# Side-chain changes in a nanobody against a GIY-YIG domain-containing protein

The target is a GIY-YIG domain-containing protein from an Acidobacteriota bacterium.

Target sequence: MLNSTSETNETRLWTVYLIECQDGTYYCGVCLLERLELRIAEHNSGKGARYTSARYPVKLITSTKGLNKQQAYRLEYRVKKMRRDKKIACLKNYRT

Starting nanobody, numbered sequentially along the chain: QVQLVESGGRLVQTGGSLRLSCAASGDTISRFTMGWFRQAPGKEREFVAAIMGKGGRIYYADSVAGRFTISRDNAKNTVALQMNSLKPEDTAIYYCAAMVRLSPNGFELYWGQGTQVTVSS

The predicted pose of the binder on its target:
Amino acid sequence: MLNSTSETNETRLWTVYLIECQDGTYYCGVCLLERLELRIAEHNSGKGARYTSARYPVKLITSTKGLNKQQAYRLEYRVKKMRRDKKIACLKNYRT
Amino acid sequence: QVQLVESGGRLVQTGGSLRLSCAASGDTISRFTMGWFRQAPGKEREFVAAIMGKGGRIYYADSVAGRFTISRDNAKNTVALQMNSLKPEDTAIYYCAAMVRLSPNGFELYWGQGTQVTVSS
Repeated sequence: MLNSTSETNETRLWTVYLIECQDGTYYCGVCLLERLELRIAEHNSGKGARYTSARYPVKLITSTKGLNKQQAYRLEYRVKKMRRDKKIACLKNYRT
Repeated sequence: QVQLVESGGRLVQTGGSLRLSCAASGDTISRFTMGWFRQAPGKEREFVAAIMGKGGRIYYADSVAGRFTISRDNAKNTVALQMNSLKPEDTAIYYCAAMVRLSPNGFELYWGQGTQVTVSS
């Protein structure tokens, strides 16, 4: 369940994150910034995403600072299409 | 390192209530994101409830929202899960979790040993 107290409020609440799966592959996702720790725990429980359900445990590599929702989903889409060796730098260097 | 020990799991009837407790030692959990996960036989562990370390915001899985309440007692270094209106599908081993930020790029995830909850029809 998403946070119900501020859904209409603001704009820089989202993060794009990159995790390394147990098989060495990367997974890129997006979530509320305040929820990132919990999201990583969900991945490590085996019920985070279809891709990671067979590849946990996972380790957080990097995440962005807070972004608005549209920016975060656009960035996630872009990162998912990148070559592996470009993904970390893209997220670390992202500026709004 | 934090160590987590769950307690309170037992057999209860459908519609009943149960309170689980998670005692932490080895570190203070007041700023950790703490949560409960559960694992039914033959299934993966799934999220139940969490209380964030910063800001104290609380999240619940849709399947338990309105029936379960997570709480933190910093004086006792514990986290609790009050479970009301229990259903057979709530039958599972319940695990306490501590989600600890160790570095800018690192999280550690600590689990307790689990406590069995069985809801009979």

All structures described here are computed models, and the binding outcomes are predictions drawn from them rather than measurements.

## Step 1: A50→Y/Y59→Q/N105→R/L109→W

In the nanobody's CDR2, A50 rests against target L38, while Y59 hydrogen-bonds to target E34 and lies along R35 and L38. In CDR3, N105 grazes target L60–T62 and K92, and L109 contacts A41 and N44.

The variant ranks far worse than the start, which remains the working design. No reliable pose emerges. Large rings at 50 and 109 may crowd the target helix, though no change is tested alone.

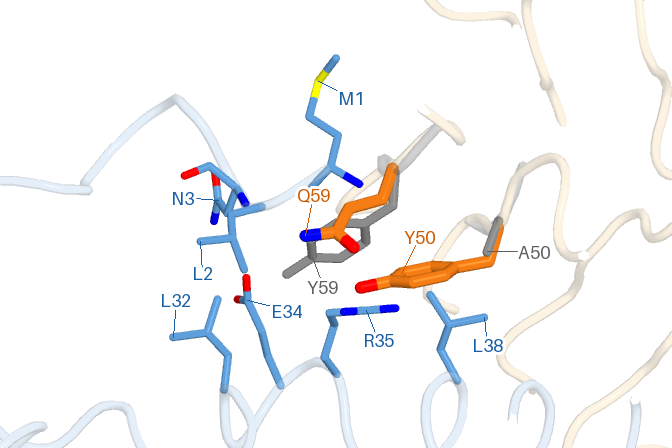
Y59→Q and A50→Y, overlaid on the earlier pose near target E34, R35 and L38, with old side chains gray, new ones orange and target residues blue. These views use one predicted model apiece and draw its polar contacts as dashes; some don't hold up in repeat predictions, and the text doesn't count them.

## Step 2: N105→F/F107→Y

Both changes fall in CDR3, where N105 skims the target's L60–T62 strand and F107 packs against target E37 and L60.

Predicted affinity is much lower, and the pair is dropped. The complex cannot be modelled with confidence; a bulky ring at 105 or an added hydroxyl at 107 could be hard to accommodate.

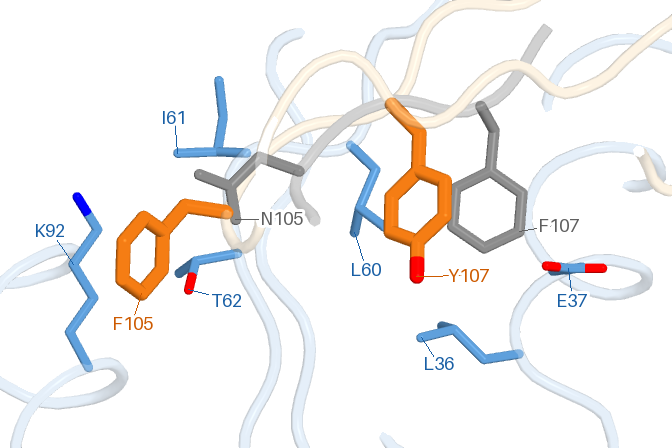
F107→Y and N105→F beside target E37, L60, I61 and T62.

## Step 3: T33→H/M52→I

T33, in CDR1, only just reaches target E37, and M52, in CDR2, leans on target L38.

This variant ranks worse and is set aside. Its placement is uncertain, so contacts cannot show which change is responsible.

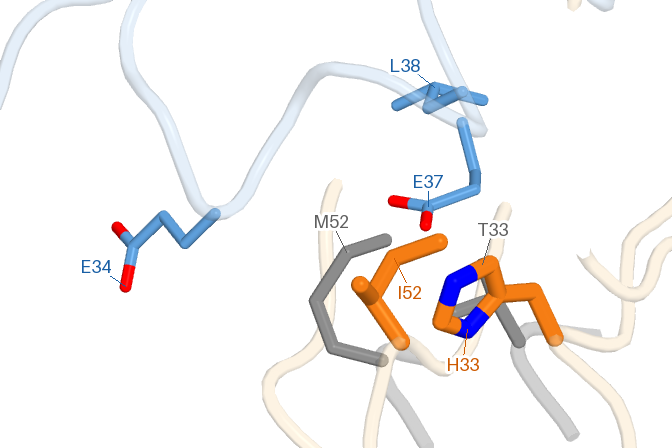
M52→I and T33→H near target E34, E37 and L38.

## Step 4: T28→G/T33→S/M52→I/N105→S

T28, in CDR1, has no lasting contact with the target. T33 and N105 sit at the fringes of target E37 and L60–T62 respectively, and M52 touches L38.

The modelled interface deteriorates sharply, leaving the starting sequence in place. No dependable pose is found. Glycine and serine might loosen CDR1, but that is conjecture.

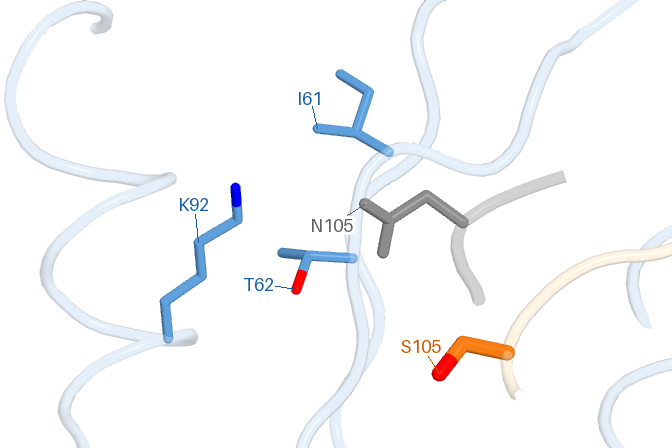
N105→S, superposed on the earlier pose, with target I61, T62 and K92.

## Step 5: M52→I/G55→N/P104→L/N105→S

The changes at M52, which contacts target L38, and N105, at the edge of the target strand, recur. They are joined by changes at G55 in CDR2 and P104 in CDR3, neither of which steadily touches the target.

The variant ranks better and becomes the working design. I52 now packs against target E34, and N55 hydrogen-bonds to the same glutamate. The L104 backbone and the unchanged R101 form hydrogen bonds with target S63, while S105 stays peripheral. Replacing proline frees a backbone NH, which may help CDR3 meet the strand. Credit belongs to the set, but I52 and S105 are evidently tolerable in this company.

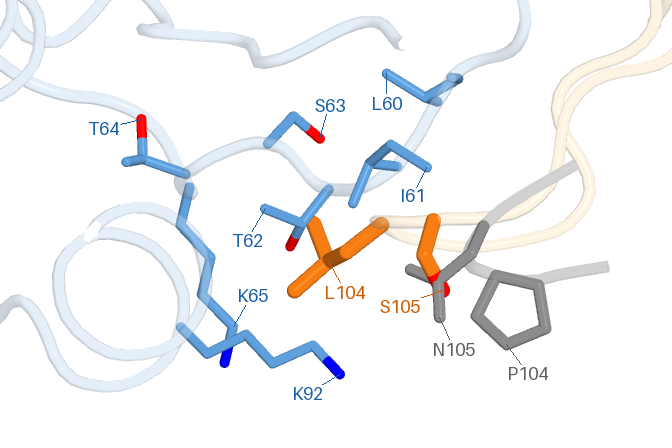
N105→S and P104→L along target L60–K65.

## Step 6: L104→F/F107→Y

Nanobody L104 bonds to target S63 through its backbone, and F107 now lies against target E37, I40 and L60.

Predicted affinity is far lower, so neither change is kept. No credible pose results. Tyrosine at 107 is shared with step 2, suggesting that its hydroxyl suits this partly nonpolar patch poorly, although it has a companion change each time.

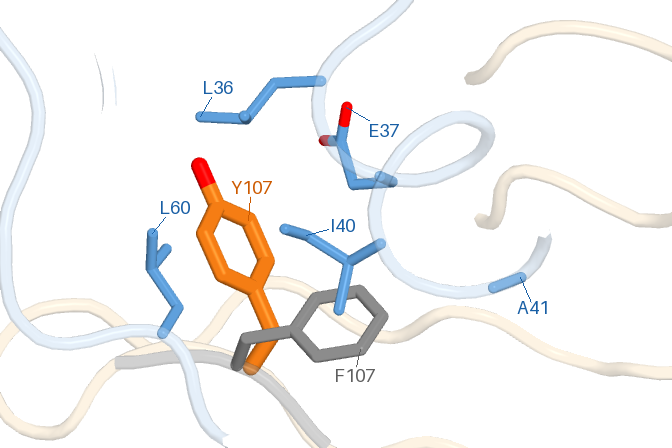
F107→Y among target L36, E37, I40, A41 and L60.

## Step 7: L104→I/F107→K

The same CDR3 residues change: L104, beside target S63, and F107, over target E37, I40 and L60.

The variant ranks far below the working design and is discarded. Its binding mode is unresolved. Lysine could in principle pair with E37, but it probably covers I40 and L60 less well than a ring does.

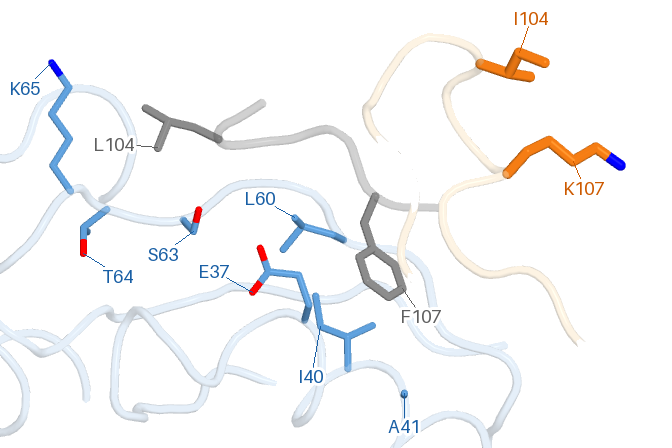
F107→K and L104→I, placed on the earlier pose, near target E37, I40, L60 and S63.

## Step 8: F107→R/L109→H

Nanobody F107 covers the patch around target I40, and nearby L109 rests on target A41.

A large deterioration of the modelled interface follows, and the working design stands. No pose is trustworthy. Both changes put polar groups against nonpolar target side chains, a plausible cost.

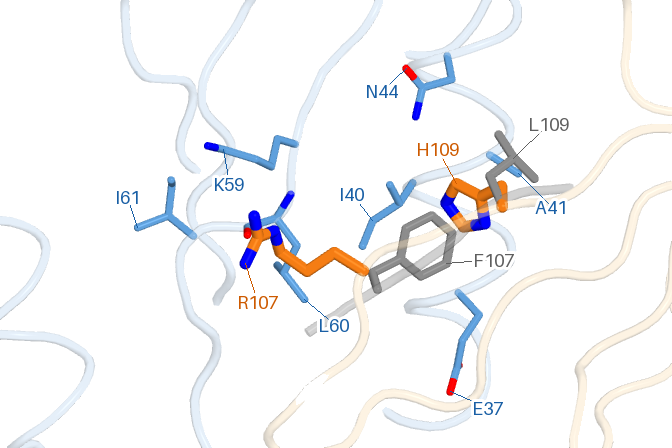
F107→R and L109→H, overlaid on the earlier pose, facing target E37, I40, A41 and L60.

## Step 9: I52→Y/M99→K/R101→Y/S103→V

I52 contacts target E34. In CDR3, M99 spans target E37, L38 and A41, R101 lies on L36 and E37 and bonds to S63, and S103 has no stable partner.

This combination ranks much worse and is not carried forward. The model gives no firm placement. Burying a lysine against L38 and A41 is one possible penalty, and the bulk of the new tyrosines is another.

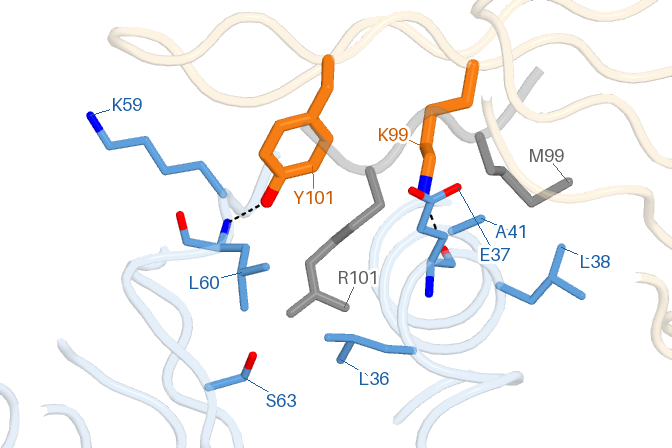
M99→K and R101→Y near target L36, E37, L38, A41 and S63.

## Step 10: G53→R/R101→V

G53, in CDR2, makes no consistent target contact. R101 runs past target L36 and E37 to hydrogen-bond with S63.

Predicted affinity is higher, and both changes enter the working design. R53 forms a salt bridge with target E37. V101 packs against L36, E37 and L60, and its backbone hydrogen-bonds to E37, as the unchanged T33 now does too. The bonds to S63 disappear, along with F107's contact with L60. Surrounding E37 with complementary partners appears to outweigh these losses, though the two changes cannot be separated.

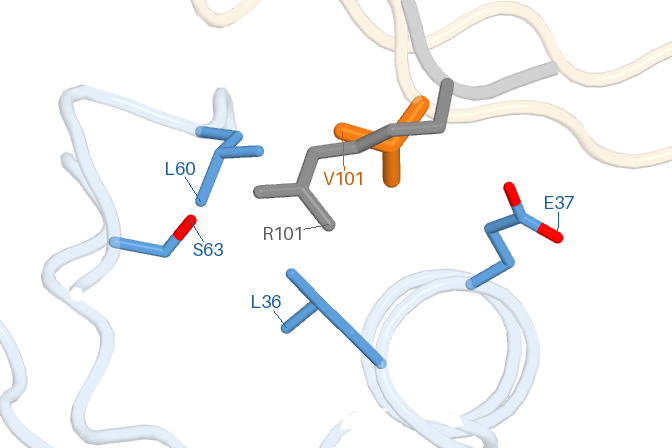
R101→V with target L36, E37, L60 and S63.

## Step 11: R57→K/S105→T

R57, in CDR2, packs against target E34 and forms a salt bridge with it. S105 now hydrogen-bonds to the backbone of target I61.

The ranking is essentially unchanged, and the working design is retained. K57 keeps the salt bridge, while T105 only brushes target L60 and R95. Positive charge may be what matters at 57, and the bond to I61 seems dispensable.

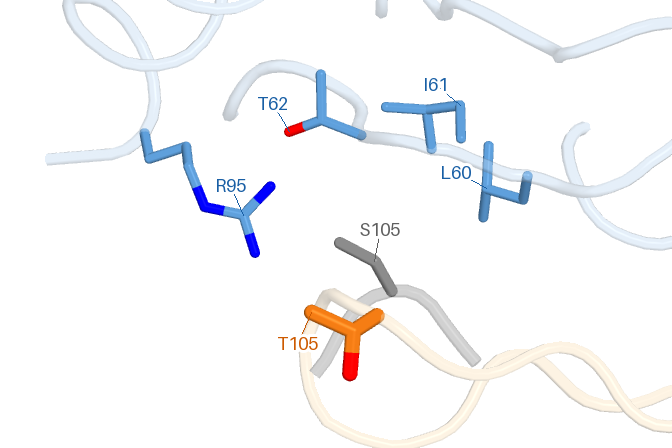
S105→T beside target L60, I61, T62 and R95.

## Step 12: V100→K/V101→L

In CDR3, V100 scarcely reaches target E37, whereas V101 contacts L36, E37 and L60.

Predicted affinity stays about level, so the valines remain. K100 is as marginal as its predecessor and forms no salt bridge. L101 loses L60 but preserves the other packing and the backbone bond to E37, which presumably explains the tolerance.

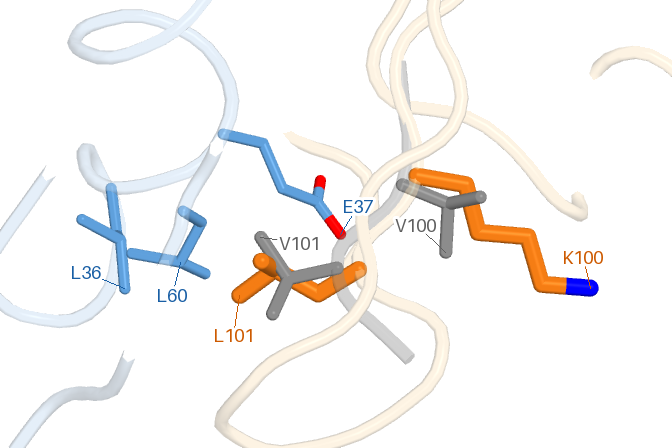
V101→L and V100→K near target L36, E37 and L60.

## Step 13: T33→V/R53→Y

Both nanobody residues engage target E37, T33 through a hydrogen bond and packing, R53 through a salt bridge.

The modelled interface deteriorates greatly, and the changes are rejected. There is no convincing pose. Valine lacks threonine's hydroxyl and tyrosine lacks arginine's charge, so the carboxylate is probably left short of partners.

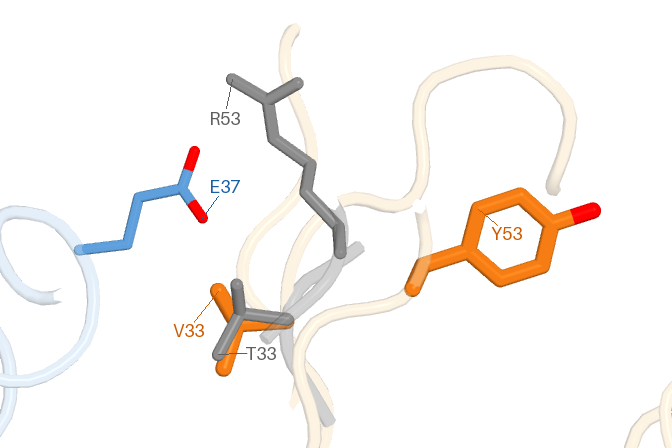
T33→V and R53→Y, superposed on the earlier pose, around target E37.

## Step 14: R53→Y/R57→G/Y59→L/S105→L

Nanobody R53 and R57 pair with target E37 and E34 respectively. Y59 hydrogen-bonds to E34 and packs against R35, and S105 bonds to the I61 backbone.

The variant ranks far worse, and the working design carries on. No well-defined complex is obtained. Stripping charged and hydrogen-bonding partners from both glutamates at once is the likely cause.

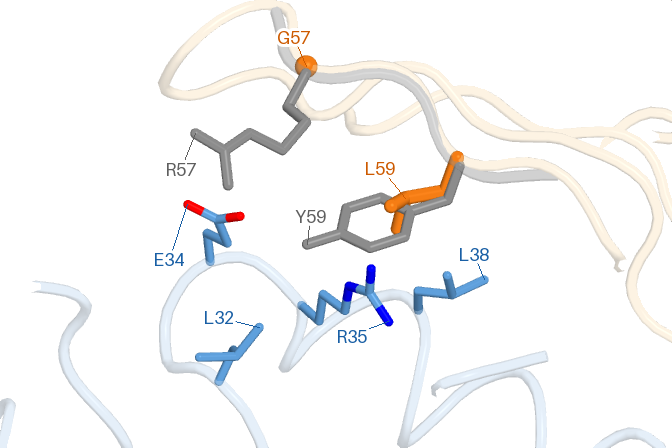
Y59→L and R57→G near target L32, E34, R35 and L38.

## Step 15: T33→G/S105→R/F107→L/L109→T

Nanobody T33 bonds to target E37, and S105 to I61. F107 covers target E37, I40 and A41, while L109 touches A41 and N44.

Predicted affinity is markedly lower, and none of these changes survives. The pose is indeterminate. Losing the hydroxyl at 33 and shrinking the nonpolar surface at 107 and 109 could each contribute.

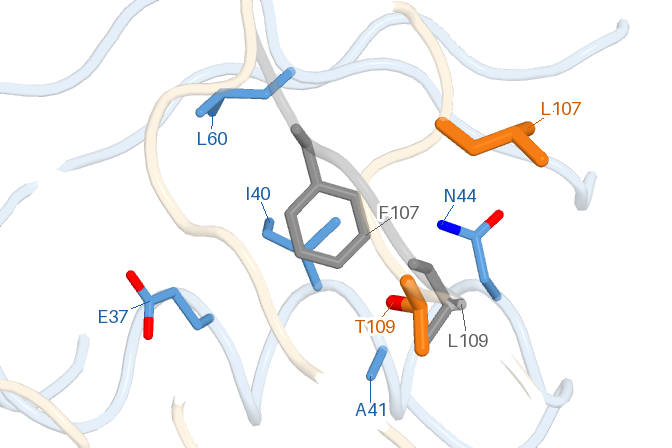
F107→L and L109→T, placed on the earlier pose, against target E37, I40, A41 and N44.

## Step 16: Y59→N/V101→F

Nanobody Y59 bonds to target E34 and lies against R35, and V101 sits on target L36, E37 and L60.

The result ranks worse and is not adopted. N59 hydrogen-bonds to R35 and touches L38 but no longer reaches E34. F101 reproduces valine's contacts, so the loss more probably lies at 59, although crowding by the new ring cannot be excluded.

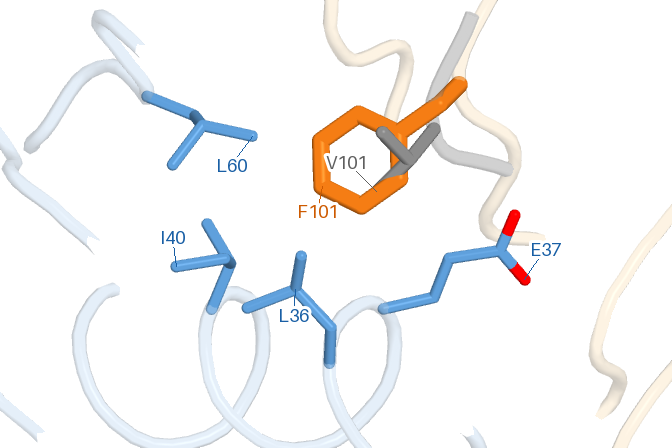
V101→F among target L36, E37, I40 and L60.

## Step 17: K54→I/S103→T

K54, in CDR2, has no persistent target contact, and S103, in CDR3, lightly touches target R95.

The modelled interface improves, and the working design takes both changes. I54 packs against target E34, whereas T103 has no regular partner. The added packing may account for the gain, even though nanobody R57 now lies near the like-charged target R12.

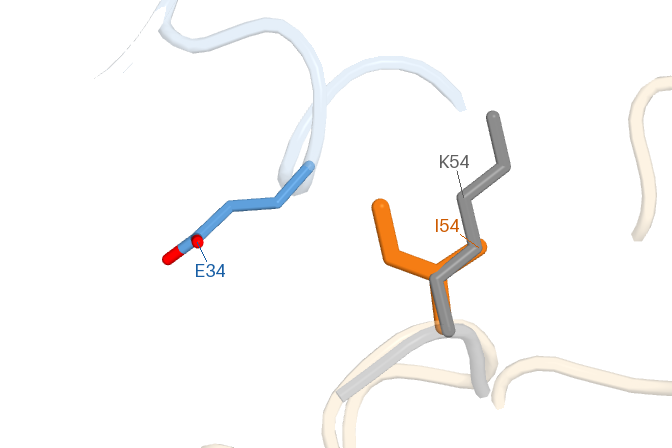
K54→I next to target E34.

## The resulting design and what the target favors

The best design is that of step 17, carrying M52→I/G53→R/K54→I/G55→N/R101→V/S103→T/P104→L/N105→S. It ranks far better than the start, and its predicted interface is moderately confident.

Final nanobody: QVQLVESGGRLVQTGGSLRLSCAASGDTISRFTMGWFRQAPGKEREFVAAIIRINGRIYYADSVAGRFTISRDNAKNTVALQMNSLKPEDTAIYYCAAMVVLTLSGFELYWGQGTQVTVSS

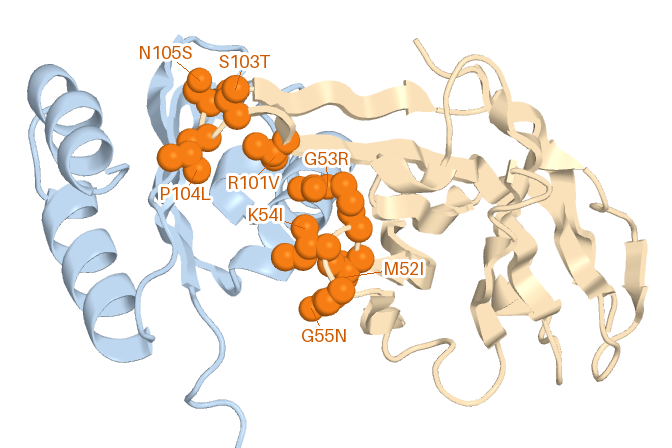
The whole final complex, with the target pale blue, the nanobody pale orange and side chains that differ from the start as orange spheres.

The predictions favor a binder that surrounds the target's helical glutamates E34 and E37. At E34, this means a positive residue at binder position 57, hydrogen bonds from N55 and Y59, and aliphatic packing from I52 and I54. At E37, it means R53, the hydroxyl of T33 and the backbone at 101, where valine or leucine also covers target L36.

The helix's nonpolar face, L38, I40 and A41, is best matched in these models by binder A50, M99, F107 and L109, together with framework F37 and F47. Framework E44, R45 and E46 meet target S45–K47; the framework is never varied, so its preferences are untested.

The predictions disfavor removing the glutamates' polar partners or introducing charge against the nonpolar face. Every variant replacing F107 or T33 ranks worse, as does every one with a large residue at 105. Because changes always come in groups, these preferences are inferences rather than isolated effects.